# Substitutions in a minibinder against a Petrolisthes methyltransferase domain-containing protein

The target is a methyltransferase domain-containing protein from Petrolisthes, possibly represented here by a single domain.

Target sequence: MMCEEAKYKGPSILVEAVTKEVPECRRKEVRVLDVAAGTGLVGVALAQKGFTNLDALEPSECMLELLRSKNLYTNTFHEYVGQGHTNVPQGCYDVVFVVGGMGNNHIPSTGVLEFVRFAKPGGLVMICMRQDEEDYLTKLKEYMNSLEEQQLWKKVKKVL

Starting minibinder sequence: NDEDEDVDTLVIRGRNGFIIILIRFGDDPRSIRRQRIIRRLIRAIERGASRAEIEAILAELRAV

The predicted pose of the binder on its target:
Amino acid sequence: MMCEEAKYKGPSILVEAVTKEVPECRRKEVRVLDVAAGTGLVGVALAQKGFTNLDALEPSECMLELLRSKNLYTNTFHEYVGQGHTNVPQGCYDVVFVVGGMGNNHIPSTGVLEFVRFAKPGGLVMICMRQDEEDYLTKLKEYMNSLEEQQLWKKVKKVL
Amino acid sequence: NDEDEDVDTLVIRGRNGFIIILIRFGDDPRSIRRQRIIRRLIRAIERGASRAEIEAILAELRAV
């Protein structure tokens, strides 16, 4: 049995998490950045949930053209999150998320620093990725721990 | 109220073969100051700033 369900579960899991964190009354006013947005499937689902201020960052010109054709995103950025400077405004987003863009030959784990740069005070950064990306996940956790040790954020709570 | 003022939240959850990592930054004055210093640190790293400058910014961050 091939995992056709697994490939589209990531977007729905992310959407559920975002809607849990952002009450319906706030969705028209919060700004959301969809990092590595692909063809914009998460944006479609978020728009259906009442989010209206969606921006996208996608390095593939081909995918970005399809994303733009959906007319759901306000601003789109044809850029790669990595070691370079991006034109994405810093400190402007209530929610920054990535689904499926973390992993082999994609955004390196050091890209977390850029996600932090994009987020507002009080903002939310969300990373959704496959659990079976073990090598990448290990590197990501190590990098995030090093950022915590350097006090980029304080980890005070774990949710049960 | 000393535990509540400076809280960033990190959550890691597994679901249906996926993992979600959530980081919510505080919106209190200390968290805001910390994020401003972090943004300055990031810009300095991108500019190729000296080790001394990076260390000074990290010292500011630890003092928050």

All structures and effects described here come from computation, and none from experiment.

## 1. F18W+I23Y+R24H

This variant is predicted to be very harmful and yields no reliable complex. In the starting design, the binder's second strand rests F18 against target K9, G10, I13 and C128 to R130, and I23 against target M144 and W153, while R24 forms a salt bridge with target E21. Larger rings may crowd the first two sites, and histidine probably weakens the bridge.

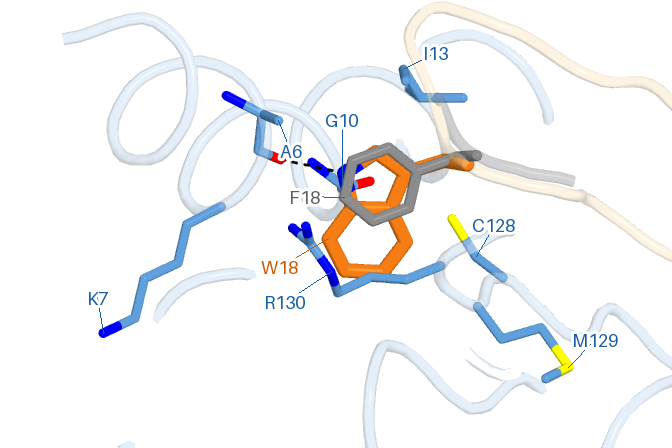
F18W near target G10, I13 and C128 to R130, with the old side chain gray, the new one orange and target residues blue. These views use one predicted model apiece and draw its polar contacts as dashes; only those that persist from model to model count as bonds in the text.

## 2. D8A+I19D+I45V

Predicted affinity is far lower, with no dependable binding mode. Binder loop residue D8 originally hydrogen-bonds to the backbone of target K154, I19 lies against target M129, Q131 and L137, and helical I45 only grazes target L113. A charge in the largely nonpolar site of I19 is a plausible, unisolated cause.

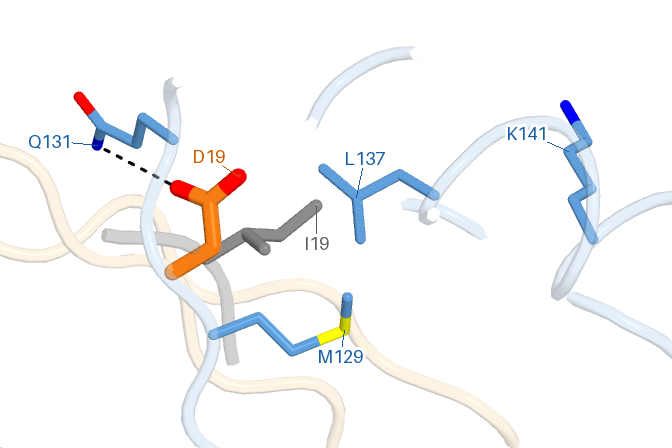
I19D with target M129, Q131, L137 and K141.

## 3. D8W

Alone, D8W is predicted to be very harmful. The binder's aspartate sits against target W153 as well as bonding to K154. Tryptophan may be too bulky here, though the modelled complex is too uncertain to show this.

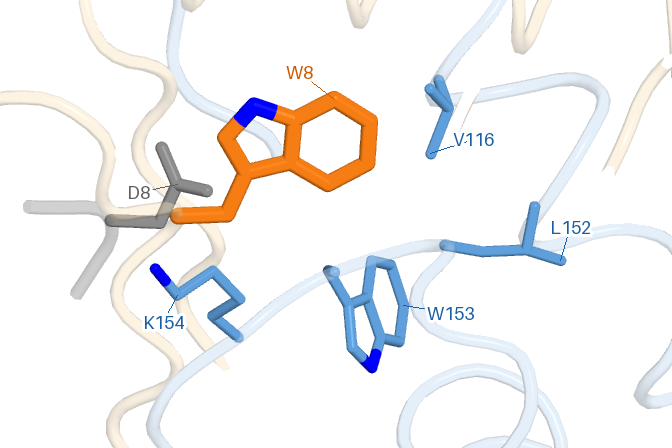
D8W beside target L152, W153 and K154.

## 4. R15M+F18N+I19M

Predicted affinity falls sharply, and no placement is credible. Methionine cannot keep the salt bridge from R15, on the binder's first strand, to target E16. Asparagine offers less nonpolar surface than F18, and I19M replaces a branched, strand-favoring residue. Any of these could contribute.

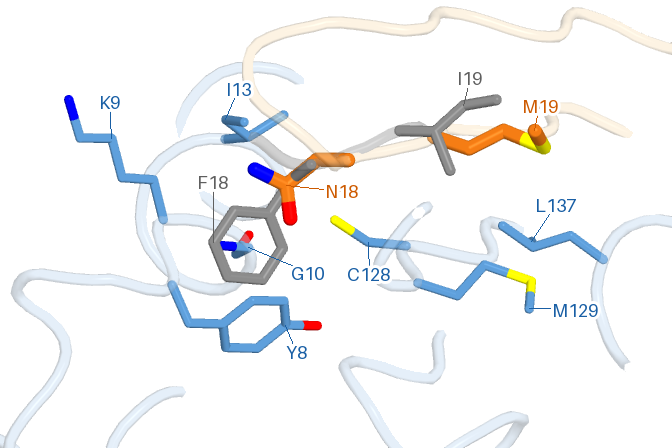
F18N and I19M among target G10, I13, C128, M129 and L137.

## 5. F18I+I19L+R24H

The combination is predicted to be very harmful, leaving the complex unresolved. Binder positions 18 and 19 stay hydrophobic but change shape, and the R24 bridge to target E21 is again at risk. Hydrophobicity at those two positions therefore appears insufficient to preserve the interface.

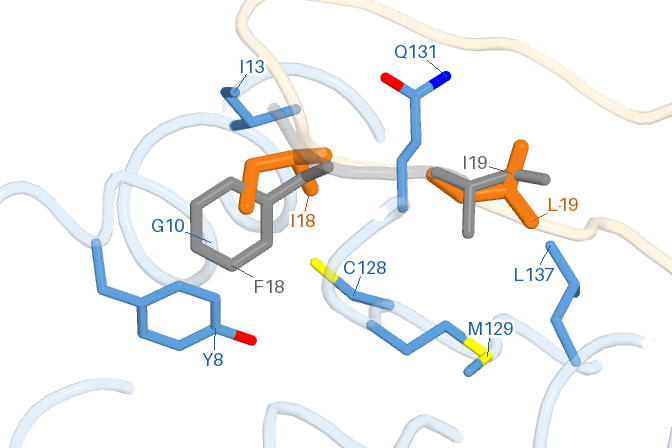
F18I and I19L with target I13, C128, M129 and L137.

## 6. Q35R

Predicted affinity is much lower, without a trustworthy structure. Q35, on the binder's first helix, lies against target P121. A longer, positive side chain may suit this turn poorly, since it includes target K120.

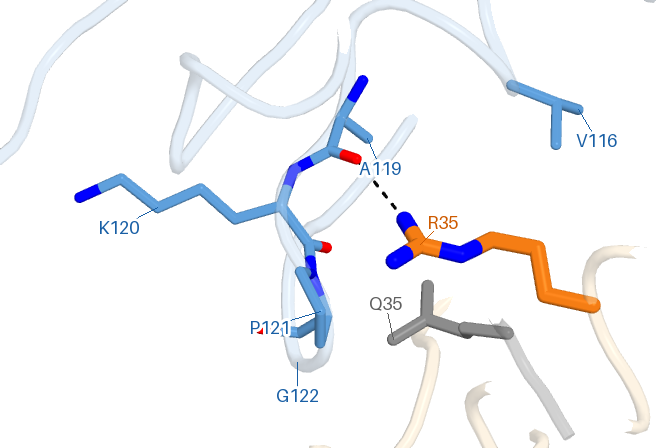
Q35R by target A119, K120, P121 and G122.

## 7. R24E

This charge reversal is predicted to be very harmful, and the binder finds no convincing position. Its R24 bridges to target E21, hydrogen-bonds to the G122 backbone and touches L124. Glutamate presumably turns the attraction to E21 into repulsion.

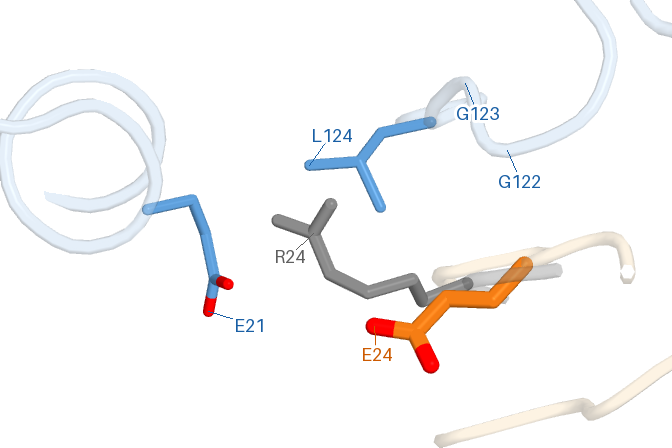
R24E with target E21, G122 and L124.

## 8. I23E

Predicted affinity drops steeply, with no reliable complex. Binder I23 pairs its backbone with target V125 and sets its side chain against M144 and W153. Burying a carboxylate among these hydrophobic residues is likely to be costly.

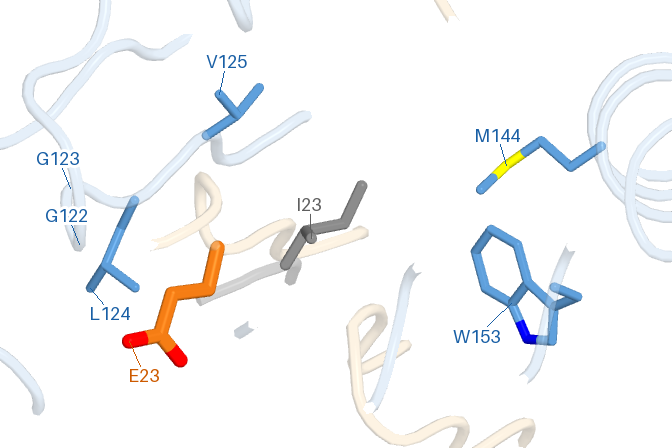
I23E among target V125, M144 and W153.

## 9. L61Y

L61Y is predicted to be very harmful. The leucine, on the binder's second helix, contacts target Q151 and L152. Tyrosine may overfill this space or disturb the binder's fold; the uncertain model cannot distinguish the two.

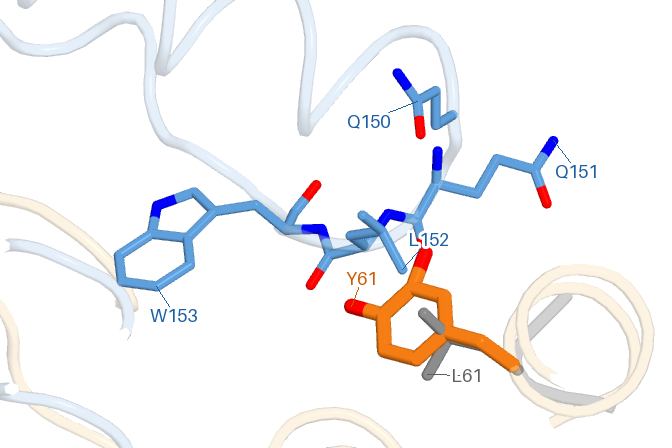
L61Y next to target Q150, Q151 and L152.

## 10. F18M

Predicted affinity is higher, and this variant replaces the starting design as the incumbent. Methionine keeps target G10, I13, M129 and R130, gives up K9 and C128, and reaches Y8. Elsewhere, binder F25 gains target A119 and binder D27 gains target P121, although binder D8 loses its hydrogen bond and binder R30 nears the like-charged target K154. A flexible side chain may let the binder settle differently, but these mixed changes offer no clear explanation.

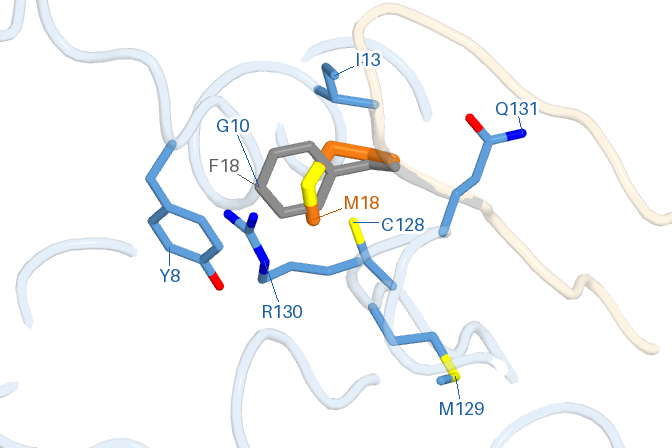
F18M with target Y8, G10, I13, M129 and R130.

## 11. I19A+L22Y+F25Y

Against the new incumbent, this variant is predicted to be very harmful and has no dependable placement. Alanine shortens the binder side chain that reached target L137. The tyrosines add bulk where binder L22 meets target E21, L124 and M126, and a hydroxyl where binder F25 meets target V116 and A119. Their separate costs are unknown.

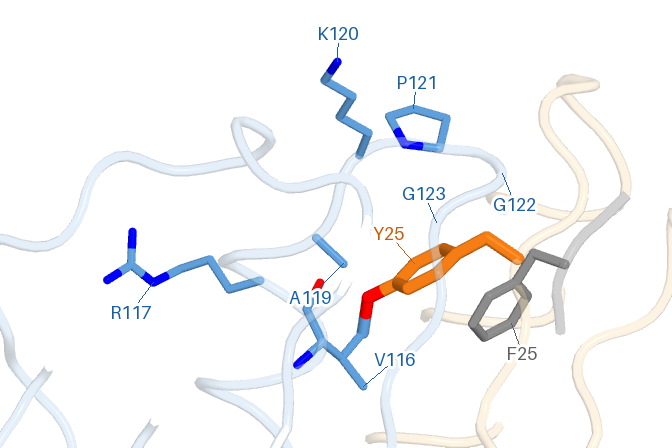
F25Y near target V116, A119, G122 and G123.

## 12. M18F+D27N+E46Q

Predicted affinity is far higher, making this the incumbent. Binder F18 recovers target K9 and C128, and loop residue N27 adds target G122 to its P121 contact. On the binder's first helix, E46 lay near the like-charged target E114, whereas Q46 hydrogen-bonds to it, keeping H85 and losing G84. Since methionine outperformed phenylalanine in isolation, the two amides are plausible sources of the gain, but neither is tested alone.

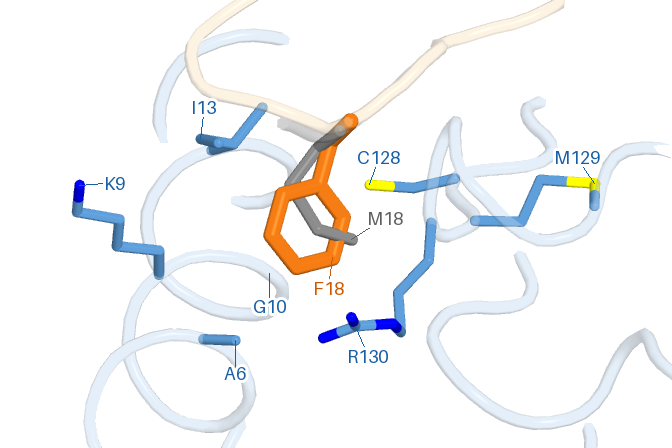
M18F with target K9, G10, I13 and C128 to R130.

## 13. D2N+D8P+L41F

Together these substitutions are predicted to be helpful, and all are carried forward. Binder position 2 has no persistent target contact before or after. P8 keeps target W153 and forms a backbone hydrogen bond with K154, perhaps because proline stiffens the loop. Binder F41 contacts target L147 and L152, where leucine only brushed L152. Binder V7, T9 and L10 also gain contacts, while L22, R24 and N27 each lose one.

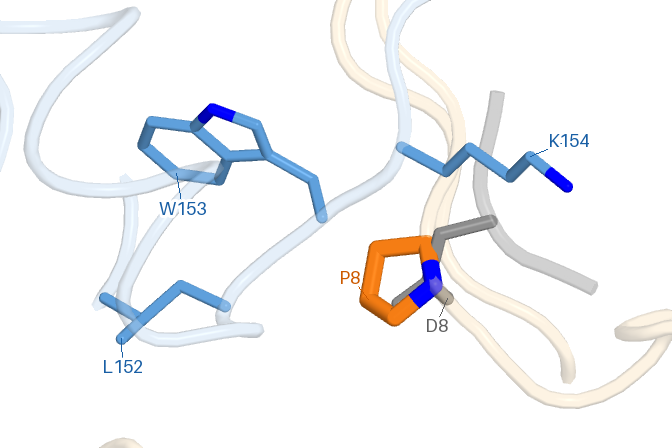
D8P beside target L152, W153 and K154.

## 14. D28N

Predicted affinity is higher again, and D28N joins the incumbent. Neither residue at this binder loop position steadily touches the target, so the effect is presumably indirect, through charge or loop shape. Binder E5 gains a salt bridge with target K154, which binder T9 now also touches, and binder N27 regains target G122.

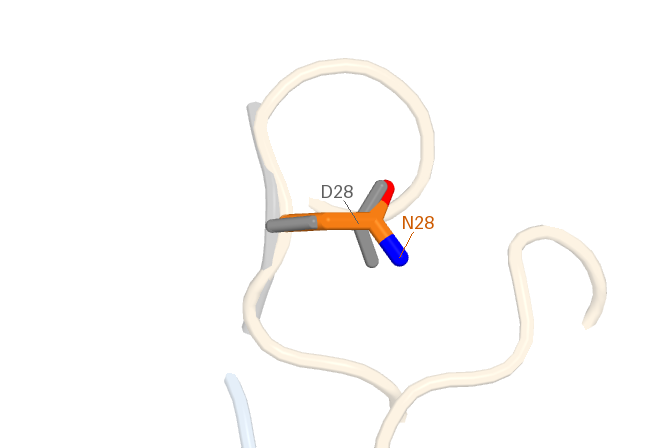
D28N, with no target residue close enough to draw.

## 15. P8E+N16W+I21F

This variant is predicted to be harmful, although it still forms a modelled complex. Binder W16 engages target K9 and I13, where asparagine only skimmed I13. Binder F21 keeps its backbone bond to target I127 and its L140 contact, but exchanges M144 for L137 and K141. Binder E8 loses target W153 and K154, and binder E5, V7 and T9 also release K154. This loosening may outweigh the new contacts.

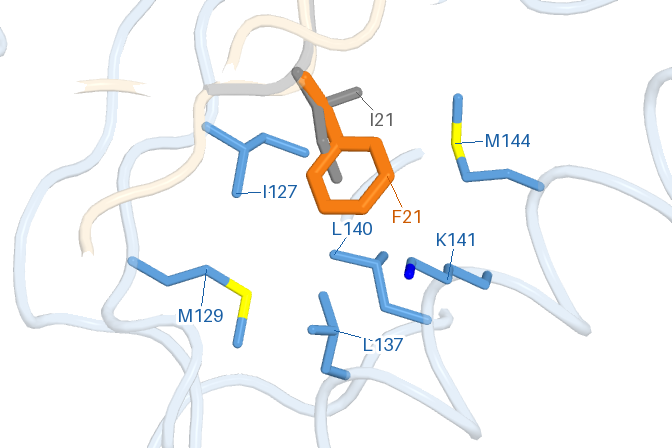
I21F with target I127, L137, L140, K141 and M144.

## 16. G17F+R24E+Q46N

Predicted affinity is far lower, and the binder docks differently. Its G17 formed a backbone bond with target Q131, but F17 lies by target V116 and L152. Binder position 24 leaves target E21 for K9, G10, I13 and M129 to Q131, while N46 loses target H85 and E114. These contacts suggest wholesale displacement, consistent with the damage predicted for R24E alone.

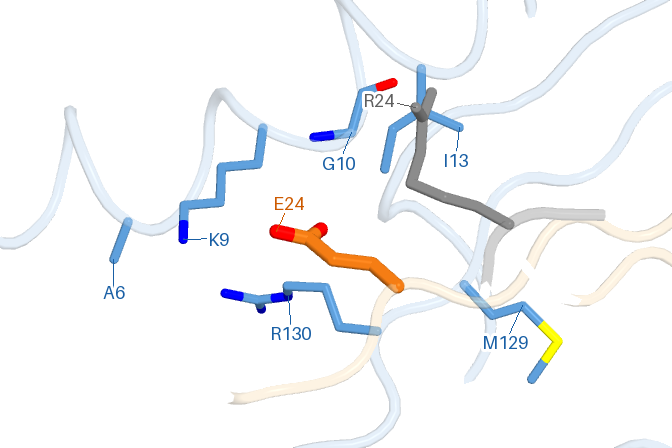
R24E near target K9, I13, M129 and R130, with the old binder superimposed on the new pose.

## What the predictions favor

The best design is variant 14, which carries D2N+D8P+D27N+D28N+L41F+E46Q. Its interface is modelled with confidence, and its predicted affinity is far higher than that of the starting design.

Final sequence: NNEDEDVPTLVIRGRNGFIIILIRFGNNPRSIRRQRIIRRFIRAIQRGASRAEIEAILAELRAV

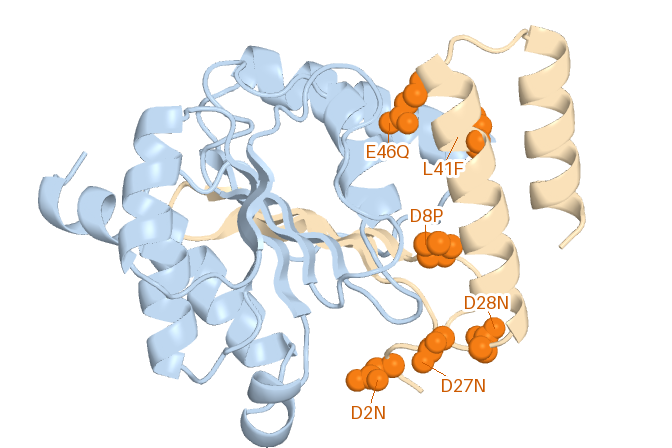
The final complex, with the target pale blue, the binder pale orange and side chains that differ from the start as orange spheres.

The predictions favor a binder strand whose residues 19, 21 and 23 pair with the backbone of target M129, I127 and V125. Isoleucines at these positions cover the hydrophobic surface around target L137, M144 and W153. Binder position 18 accepts phenylalanine or methionine against target G10 and I13, while L22 and F25 add nonpolar contacts. Binder R24 and R15 complement target E21 and E16, with the stronger evidence for R24.

Around this core, the favored design pairs a second strand with target K154 and V156, preceded by binder P8. It places binder F41 and L61 against target L152, and a neutral amide at binder position 46 opposite target E114. Asparagine is preferred to aspartate at binder position 28, and possibly at 27. Support for P8, N27, F41 and Q46 comes only from combined substitutions.

The predictions argue against acidic residues at binder positions 23 and 24, tryptophan at 8, arginine at 35 and tyrosine at 61, each of which is very harmful alone.